Researcher: How does a nanobody grip a largely helical surface where acidic side chains, which are costly to take out of water, lie among aliphatic ones? That is the problem at this site on a ferredoxin from Bradymonadaceae.

The target sequence is: MTSIDDSCSTIAENHCANCYSCAATVDGVTGAELCDVPSADGASENGCVDFLTEQCEREARTMQDPFGDLDQCEAALDDETCDGLVEREALDRPSAPERCERFL

The starting nanobody is: EVQLVESGGGLVQAGGSLRLSCVASGIDVSETGLAWYRQPPGNERDWVATIRGDKLFYADSVKGRFTVSRDNAKNTLYLQMNSLEPEDTATYYCWDVDNKIWGQGTLVTVSS

Backbone model:
Amino acid sequence: MTSIDDSCSTIAENHCANCYSCAATVDGVTGAELCDVPSADGASENGCVDFLTEQCEREARTMQDPFGDLDQCEAALDDETCDGLVEREALDRPSAPERCERFL
Amino acid sequence: EVQLVESGGGLVQAGGSLRLSCVASGIDVSETGLAWYRQPPGNERDWVATIRGDKLFYADSVKGRFTVSRDNAKNTLYLQMNSLEPEDTATYYCWDVDNKIWGQGTLVTVSS
Repeated sequence: MTSIDDSCSTIAENHCANCYSCAATVDGVTGAELCDVPSADGASENGCVDFLTEQCEREARTMQDPFGDLDQCEAALDDETCDGLVEREALDRPSAPERCERFL
Repeated sequence: EVQLVESGGGLVQAGGSLRLSCVASGIDVSETGLAWYRQPPGNERDWVATIRGDKLFYADSVKGRFTVSRDNAKNTLYLQMNSLEPEDTATYYCWDVDNKIWGQGTLVTVSS
């Protein structure tokens, strides 16, 4: 990733895609709930992406060198499964993988 | 002191059923998030199912075959396992989500 904006949009897109696809397989849980996005923003996958991209950019811009952490987050999202997402929701834990918690 | 004691494991043929129990003490199962995990031989512990409040959560590999429930009067968590497959062979553990306490496990062996 060549910029904070590009890296943040990539991880937000990946996380939201996982949440919305996995929510289709779980009764009583929305994509917004799986991604910890406010219901107004999470009315659509695009809303989820916009919300989390902005959140990631705000956090990453406070860091001296965010790119290593952003790369680790992206790798963790590539390895994400629906069981991982749903388990964290079931345990009332942050939705994002540990490597992504500061950004998402 | 919180204690979780699993039982009901054993040897069963593929396609068979077992019901696991997790008897709790020191907590009220009606008010506590409780989960089942399993550890296949030589592998990491995998999440199976969680009951939290009125919500039930299942791993994809067990959906439609396993049912988690509780009996508040007996302070017991159950896992009903149907249509068992050899891949279900594992030690099954009860987990208290809030107190972060594991039971000692009960072994389930599914033979083909």

Modeller: The structures and every gain or loss in binding are computed predictions, unconfirmed by experiment. Numbering runs sequentially along each chain and follows no antibody scheme. Each mutant is compared with the parent sequence, meaning the best design so far.

Researcher: What does p.Arg52Gln/p.Ala59Ser do in CDR2?

Modeller: It is inferior by the score. Binder Arg52 lies against target Ala90 and hydrogen-bonds to the target backbone at Glu89 and Ala90, while binder Ala59 only grazes target Asp83. Losing a positive charge on an acidic surface may hurt, but the mutant cannot be placed reliably, so its contacts are unknown.

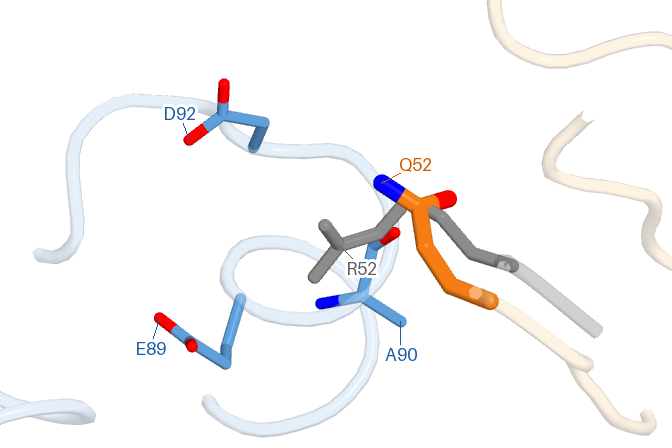
Close-up of p.Arg52Gln, with the old side chain gray, the new one orange, and target Glu89, Ala90 and Asp92 blue. Here and below, any dashes link polar atoms that lie close in one sampled model; the description keeps to bonds found in a majority of the models.

Researcher: And p.Val97Leu, in CDR3?

Modeller: That is computed to be unfavorable. Binder Val97 rests against target Leu91. Leucine is also hydrophobic but branches differently and may fit less well, though its modelled position is too uncertain to tell.

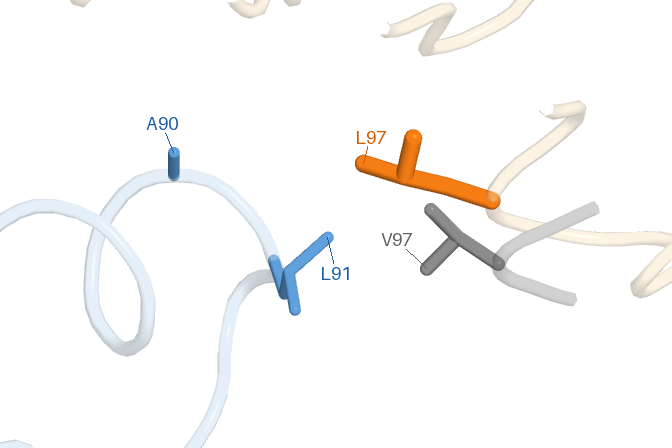
The p.Val97Leu mutation beside target Ala90 and Leu91.

Researcher: How about p.Thr50Met/p.Arg52Lys, both in CDR2?

Modeller: By the score, it is inferior. Binder Thr50 sits against target Ala90, where methionine would need more room. Lysine keeps the charge of binder Arg52 but offers fewer hydrogen-bond donors. No dependable complex emerges, and either mutation could be responsible.

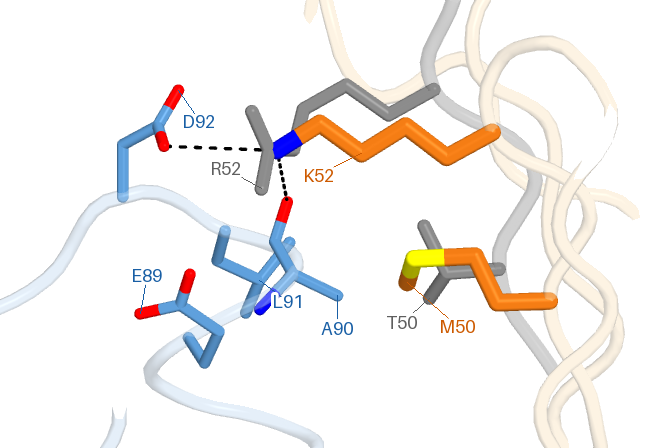
The p.Thr50Met/p.Arg52Lys pair with target Glu89, Ala90, Leu91 and Asp92.

Researcher: What happens with p.Arg52Thr/p.Phe57Val?

Modeller: This pair is computed to be unfavorable. Binder Phe57, also in CDR2, covers target Val86, Glu89 and Ala90. Shortening both side chains could sacrifice that cover and the arginine's backbone bonds, although the new arrangement is unresolved.

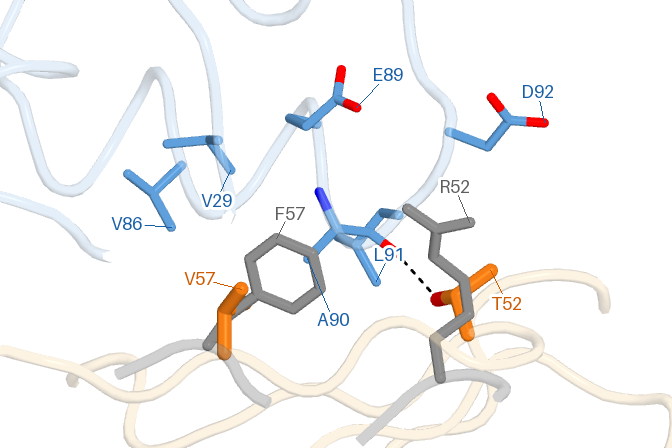
The p.Arg52Thr/p.Phe57Val pair near target Val29, Val86, Glu89 and Ala90.

Researcher: And p.Arg52Tyr/p.Phe57Tyr at the same positions?

Modeller: It too is inferior by the score. Binder position 57 keeps its ring and gains a hydroxyl, while 52 trades a flexible cation for a bulky aromatic. Without a trustworthy model of the complex, the cause stays open.

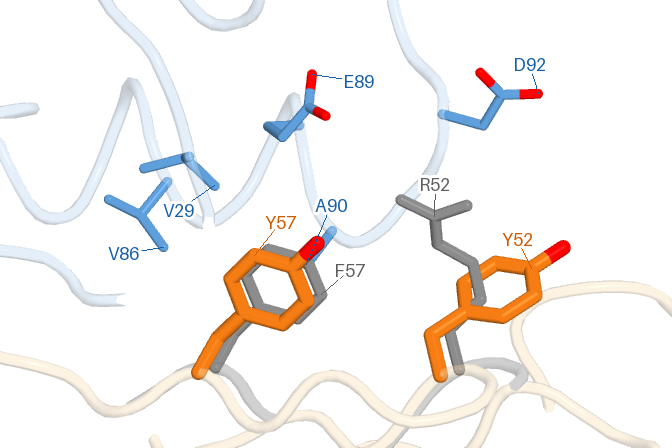
The p.Arg52Tyr/p.Phe57Tyr pair near target Val29, Val86, Glu89 and Ala90.

Researcher: What of p.Arg52Thr/p.Val97Ile?

Modeller: The combination is computed to be unfavorable, so the starting design remains the parent sequence. It removes the arginine that reaches the target backbone and enlarges the side chain beside target Leu91. How this mutant would sit is unclear.

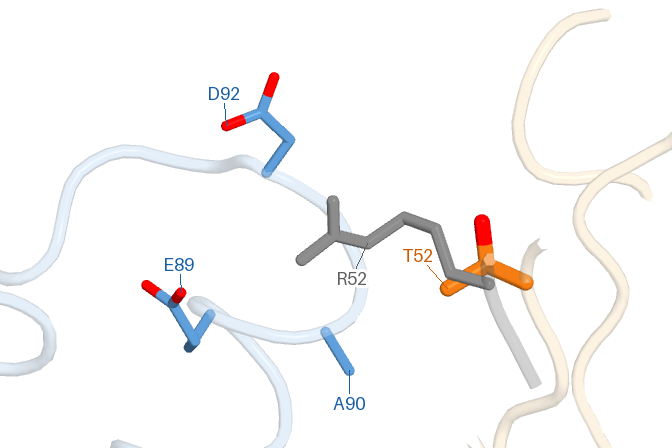
The p.Arg52Thr mutation with target Glu89, Ala90 and Asp92.

Researcher: What does p.Gly33Leu do in CDR1?

Modeller: It is far superior by the score and becomes the parent sequence. Glycine makes no lasting contact, whereas leucine meets target Leu91. Binder framework Trp47 also gains contact with target Ala90. Burying more nonpolar surface probably explains the gain.

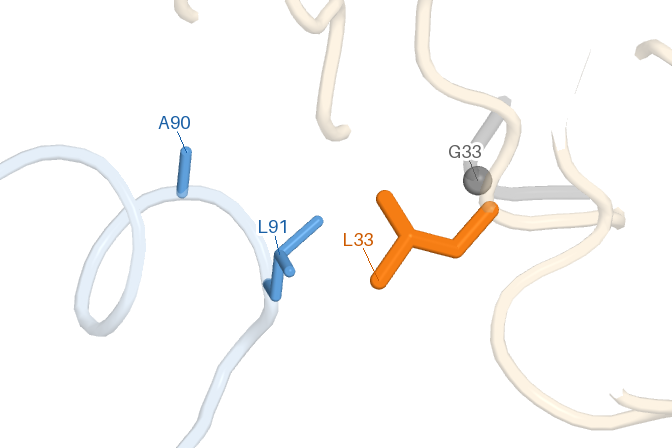
The p.Gly33Leu mutation beside target Ala90 and Leu91.

Researcher: How does p.Ala59Arg/p.Val97Glu fare on that background?

Modeller: It is computed to be favorable, and both mutations carry forward. Binder Arg59 lies along target Asp83 and forms a salt bridge, where alanine hardly reached. Binder Glu97 keeps valine's contact with target Leu91 and adds a salt bridge to target Arg93. In the binder framework, Tyr37 gains contact with target Leu91, and Asp60 loses a close like-charge approach to target Asp83. Charge pairing is the likely benefit, though the two contributions cannot be separated here.

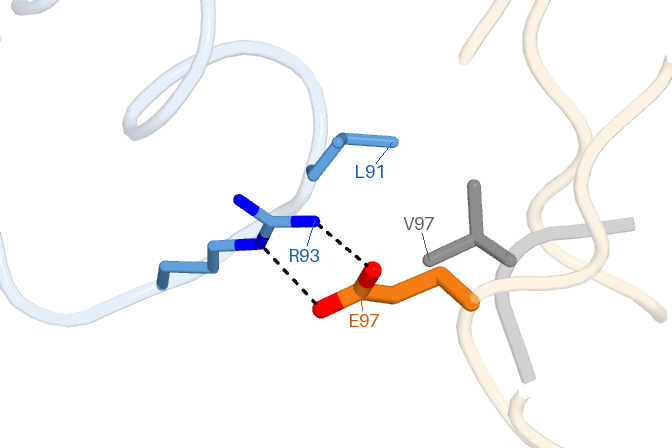
The p.Val97Glu mutation beside target Leu91 and Arg93.

Researcher: And p.Arg52Asn/p.Lys55Arg, in CDR2?

Modeller: This mutant is superior by the score and takes over as the parent sequence. Beforehand, binder Arg52 engages target Glu89 through a backbone hydrogen bond and a salt bridge. Asn52 instead hydrogen-bonds to target Asp92 and the backbone of target Ala90. Binder Lys55 only skims target Gly28 and Glu33, but Arg55 bonds to that glycine's backbone and forms salt bridges with target Glu33 and Glu89. Binder Leu33 and Thr50 also gain contact with target Asp92 and Leu91 respectively, while binder Trp47 leaves target Ala90. Arg55 may inherit the charge-pairing role of Arg52, which could explain why replacing Arg52 is tolerated here.

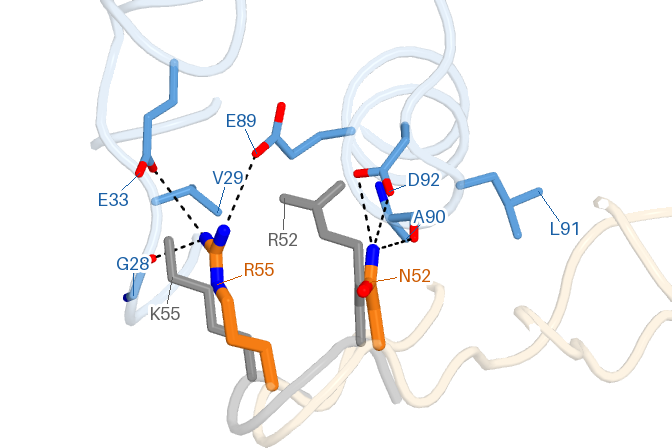
The p.Arg52Asn/p.Lys55Arg pair among target Gly28, Glu33, Glu89, Ala90 and Asp92.

Researcher: What follows from p.Thr50Ile/p.Asn52Ala?

Modeller: The result is inferior by the score. Binder Ile50 keeps threonine's contacts with target Ala90 and Leu91 and adds target Glu87, but binder Ala52 loses asparagine's hydrogen bonds. The binder framework contacts shift too: Trp47 gains target Asp83, Tyr37 no longer leans on target Glu87, and Asp46 brings its negative charge near that glutamate. The lost bonds are a plausible cost, but neither mutation is isolated.

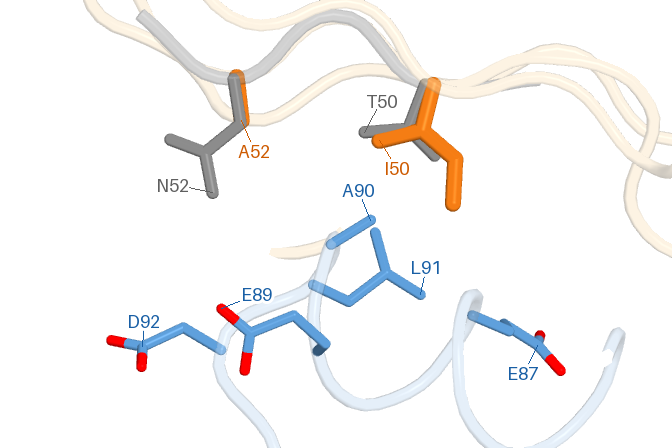
The p.Thr50Ile/p.Asn52Ala pair with target Glu87, Ala90, Leu91 and Asp92.

Researcher: And p.Thr50Leu alone?

Modeller: It is computed to be strongly unfavorable. Leucine touches target Ala90 and Leu91 just as threonine does, so the local contacts do not explain it. Elsewhere, binder Leu33 loses target Asp92, binder Phe57 loses target Glu89, and binder Tyr37 loses a hydrogen bond that the parent sequence makes to target Arg93. The extra bulk may push neighbouring residues out of place.

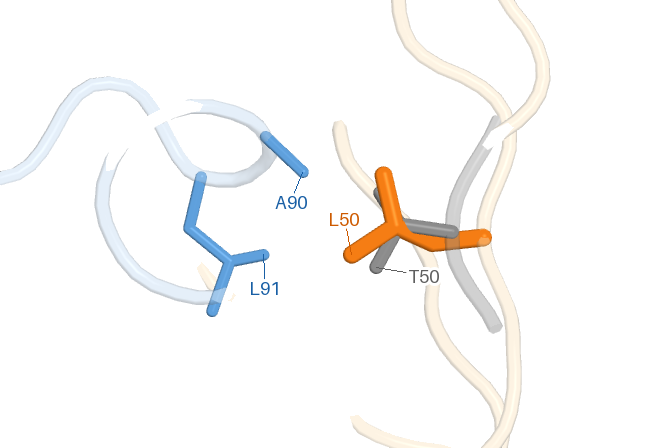
The p.Thr50Leu mutation beside target Ala90 and Leu91.

Researcher: What about the reversion p.Glu97Val?

Modeller: Valine is inferior by the score. It retains contact with target Leu91 but gives up the salt bridge to target Arg93. Binder Tyr37 also loses its bond to that arginine, and binder Leu33 parts from target Asp92. This single change shows that Glu97 contributes to the predicted binding, probably through its charge.

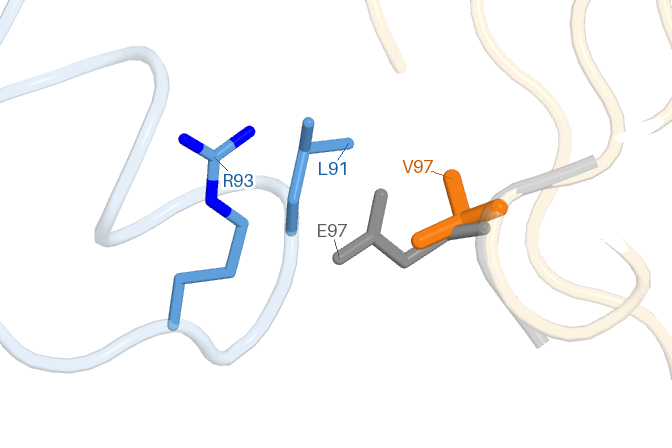
The p.Glu97Val mutation beside target Leu91 and Arg93.

Researcher: How does p.Thr50Phe/p.Arg59Gln compare?

Modeller: By the score, it is far inferior. Binder Phe50 adds contact with target Glu87, but binder Gln59 scarcely reaches target Asp83, and the salt bridge disappears. Binder Asp60 loses its backbone bond to that aspartate, although binder Trp47 gains a bond to the aspartate's backbone. Target Arg93 loses its bond with binder Tyr37 and finds the like charge of binder Lys100 nearby. Crowding and poorer charge pairing may both contribute.

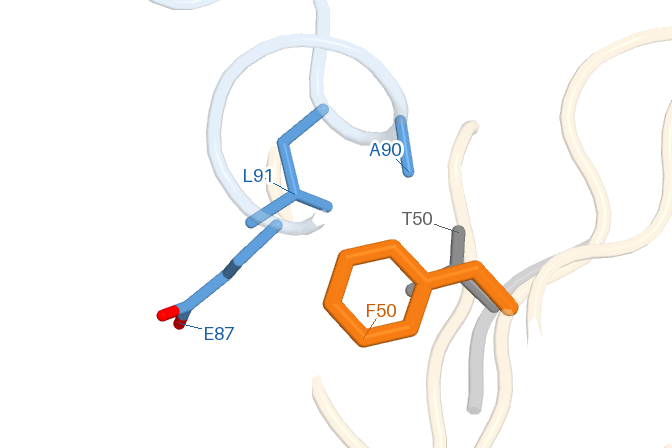
The p.Thr50Phe mutation with target Glu87, Ala90 and Leu91.

Researcher: And p.Leu33Ser/p.Arg59Ile?

Modeller: That pair is computed to be unfavorable. Binder Ser33 loses target Leu91 and only brushes target Asp92. Binder Ile59 still touches target Asp83 but cannot pair with its charge. Either loss could account for the decline.

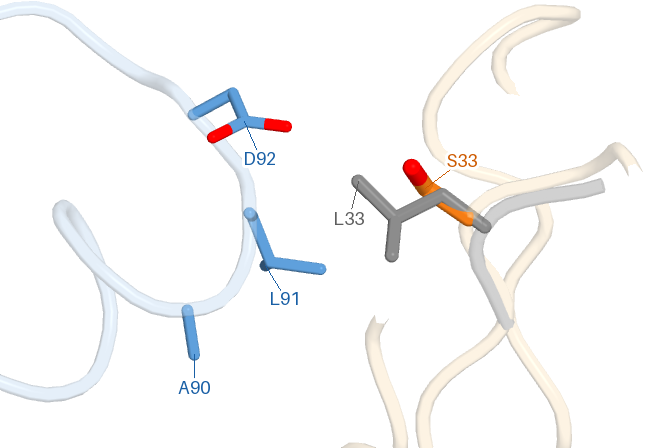
The p.Leu33Ser mutation with target Ala90, Leu91 and Asp92.

Researcher: What does p.Thr50Pro/p.Asn52Tyr give?

Modeller: A mutant far inferior by the score, with no reliable placement on the target. Proline removes a backbone hydrogen-bond donor and may distort the strand facing target Ala90 and Leu91. Tyrosine may be too large to reproduce asparagine's bonds to target Ala90 and Asp92.

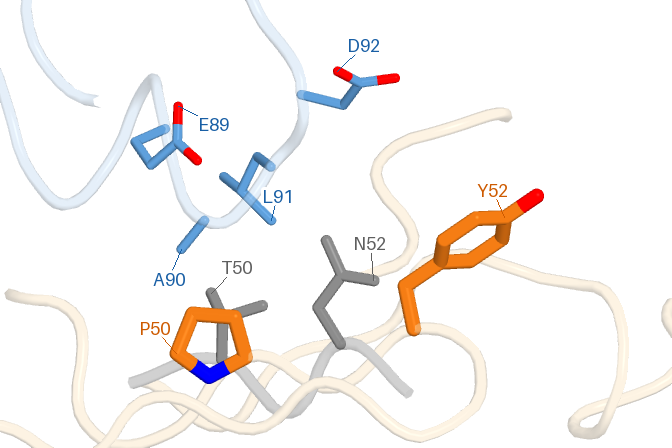
The p.Thr50Pro/p.Asn52Tyr pair with target Glu89, Ala90, Leu91 and Asp92.

Researcher: And p.Leu33Phe/p.Phe57Ser?

Modeller: It is computed to be highly unfavorable. Binder Phe33 keeps leucine's contacts with target Leu91 and Asp92, but binder Ser57 abandons target Val86 and Glu89 and hardly meets target Ala90. Binder Asn52 loses its hydrogen bonds, and target Arg93 again loses binder Tyr37 and nears binder Lys100. Removing the ring at 57 looks costly, though the larger residue at 33 may share the blame.

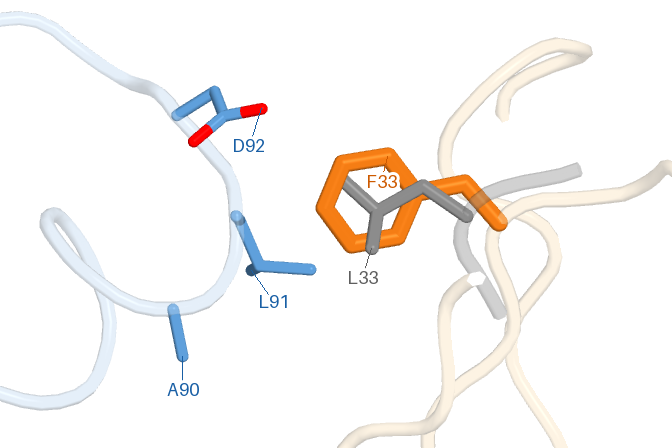
The p.Leu33Phe mutation with target Ala90, Leu91 and Asp92.

Researcher: Which design comes out best overall?

Modeller: The one carrying p.Gly33Leu/p.Arg52Asn/p.Lys55Arg/p.Ala59Arg/p.Val97Glu. It is far superior to the start by the score, and its interface is predicted with confidence.

Its sequence is: EVQLVESGGGLVQAGGSLRLSCVASGIDVSETLLAWYRQPPGNERDWVATINGDRLFYRDSVKGRFTVSRDNAKNTLYLQMNSLEPEDTATYYCWDEDNKIWGQGTLVTVSS

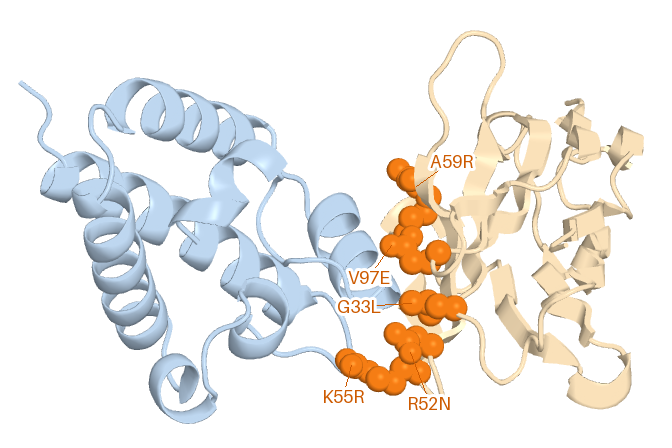
The whole final complex, with the target pale blue, the binder pale orange, and side chains that differ from the start as orange spheres.

Researcher: So what does this target want from a binder?

Modeller: The predictions favor a closely fitted nonpolar centre bordered by matching charges. In the centre, binder Leu33 covers target Leu91, a small Thr50 fits against target Ala90 and Leu91, and the binder's aromatic Trp47 and Phe57 meet target Val86. Binder Asn52 supplies hydrogen bonds to target Ala90 and Asp92, as binder Tyr37 does to target Glu87 and Arg93. Around them, binder Arg55 pairs with target Glu33 and Glu89, binder Arg59 with target Asp83, and binder Glu97 with target Arg93.

Single mutations support Leu33, Thr50 and Glu97 in the binder, while the other preferences rest on paired mutations or modelled contacts. The predictions argue against bulk or proline at 50, small side chains at 33 or 57, uncharged residues at 59 or 97, and giving up the hydrogen bonds at 52.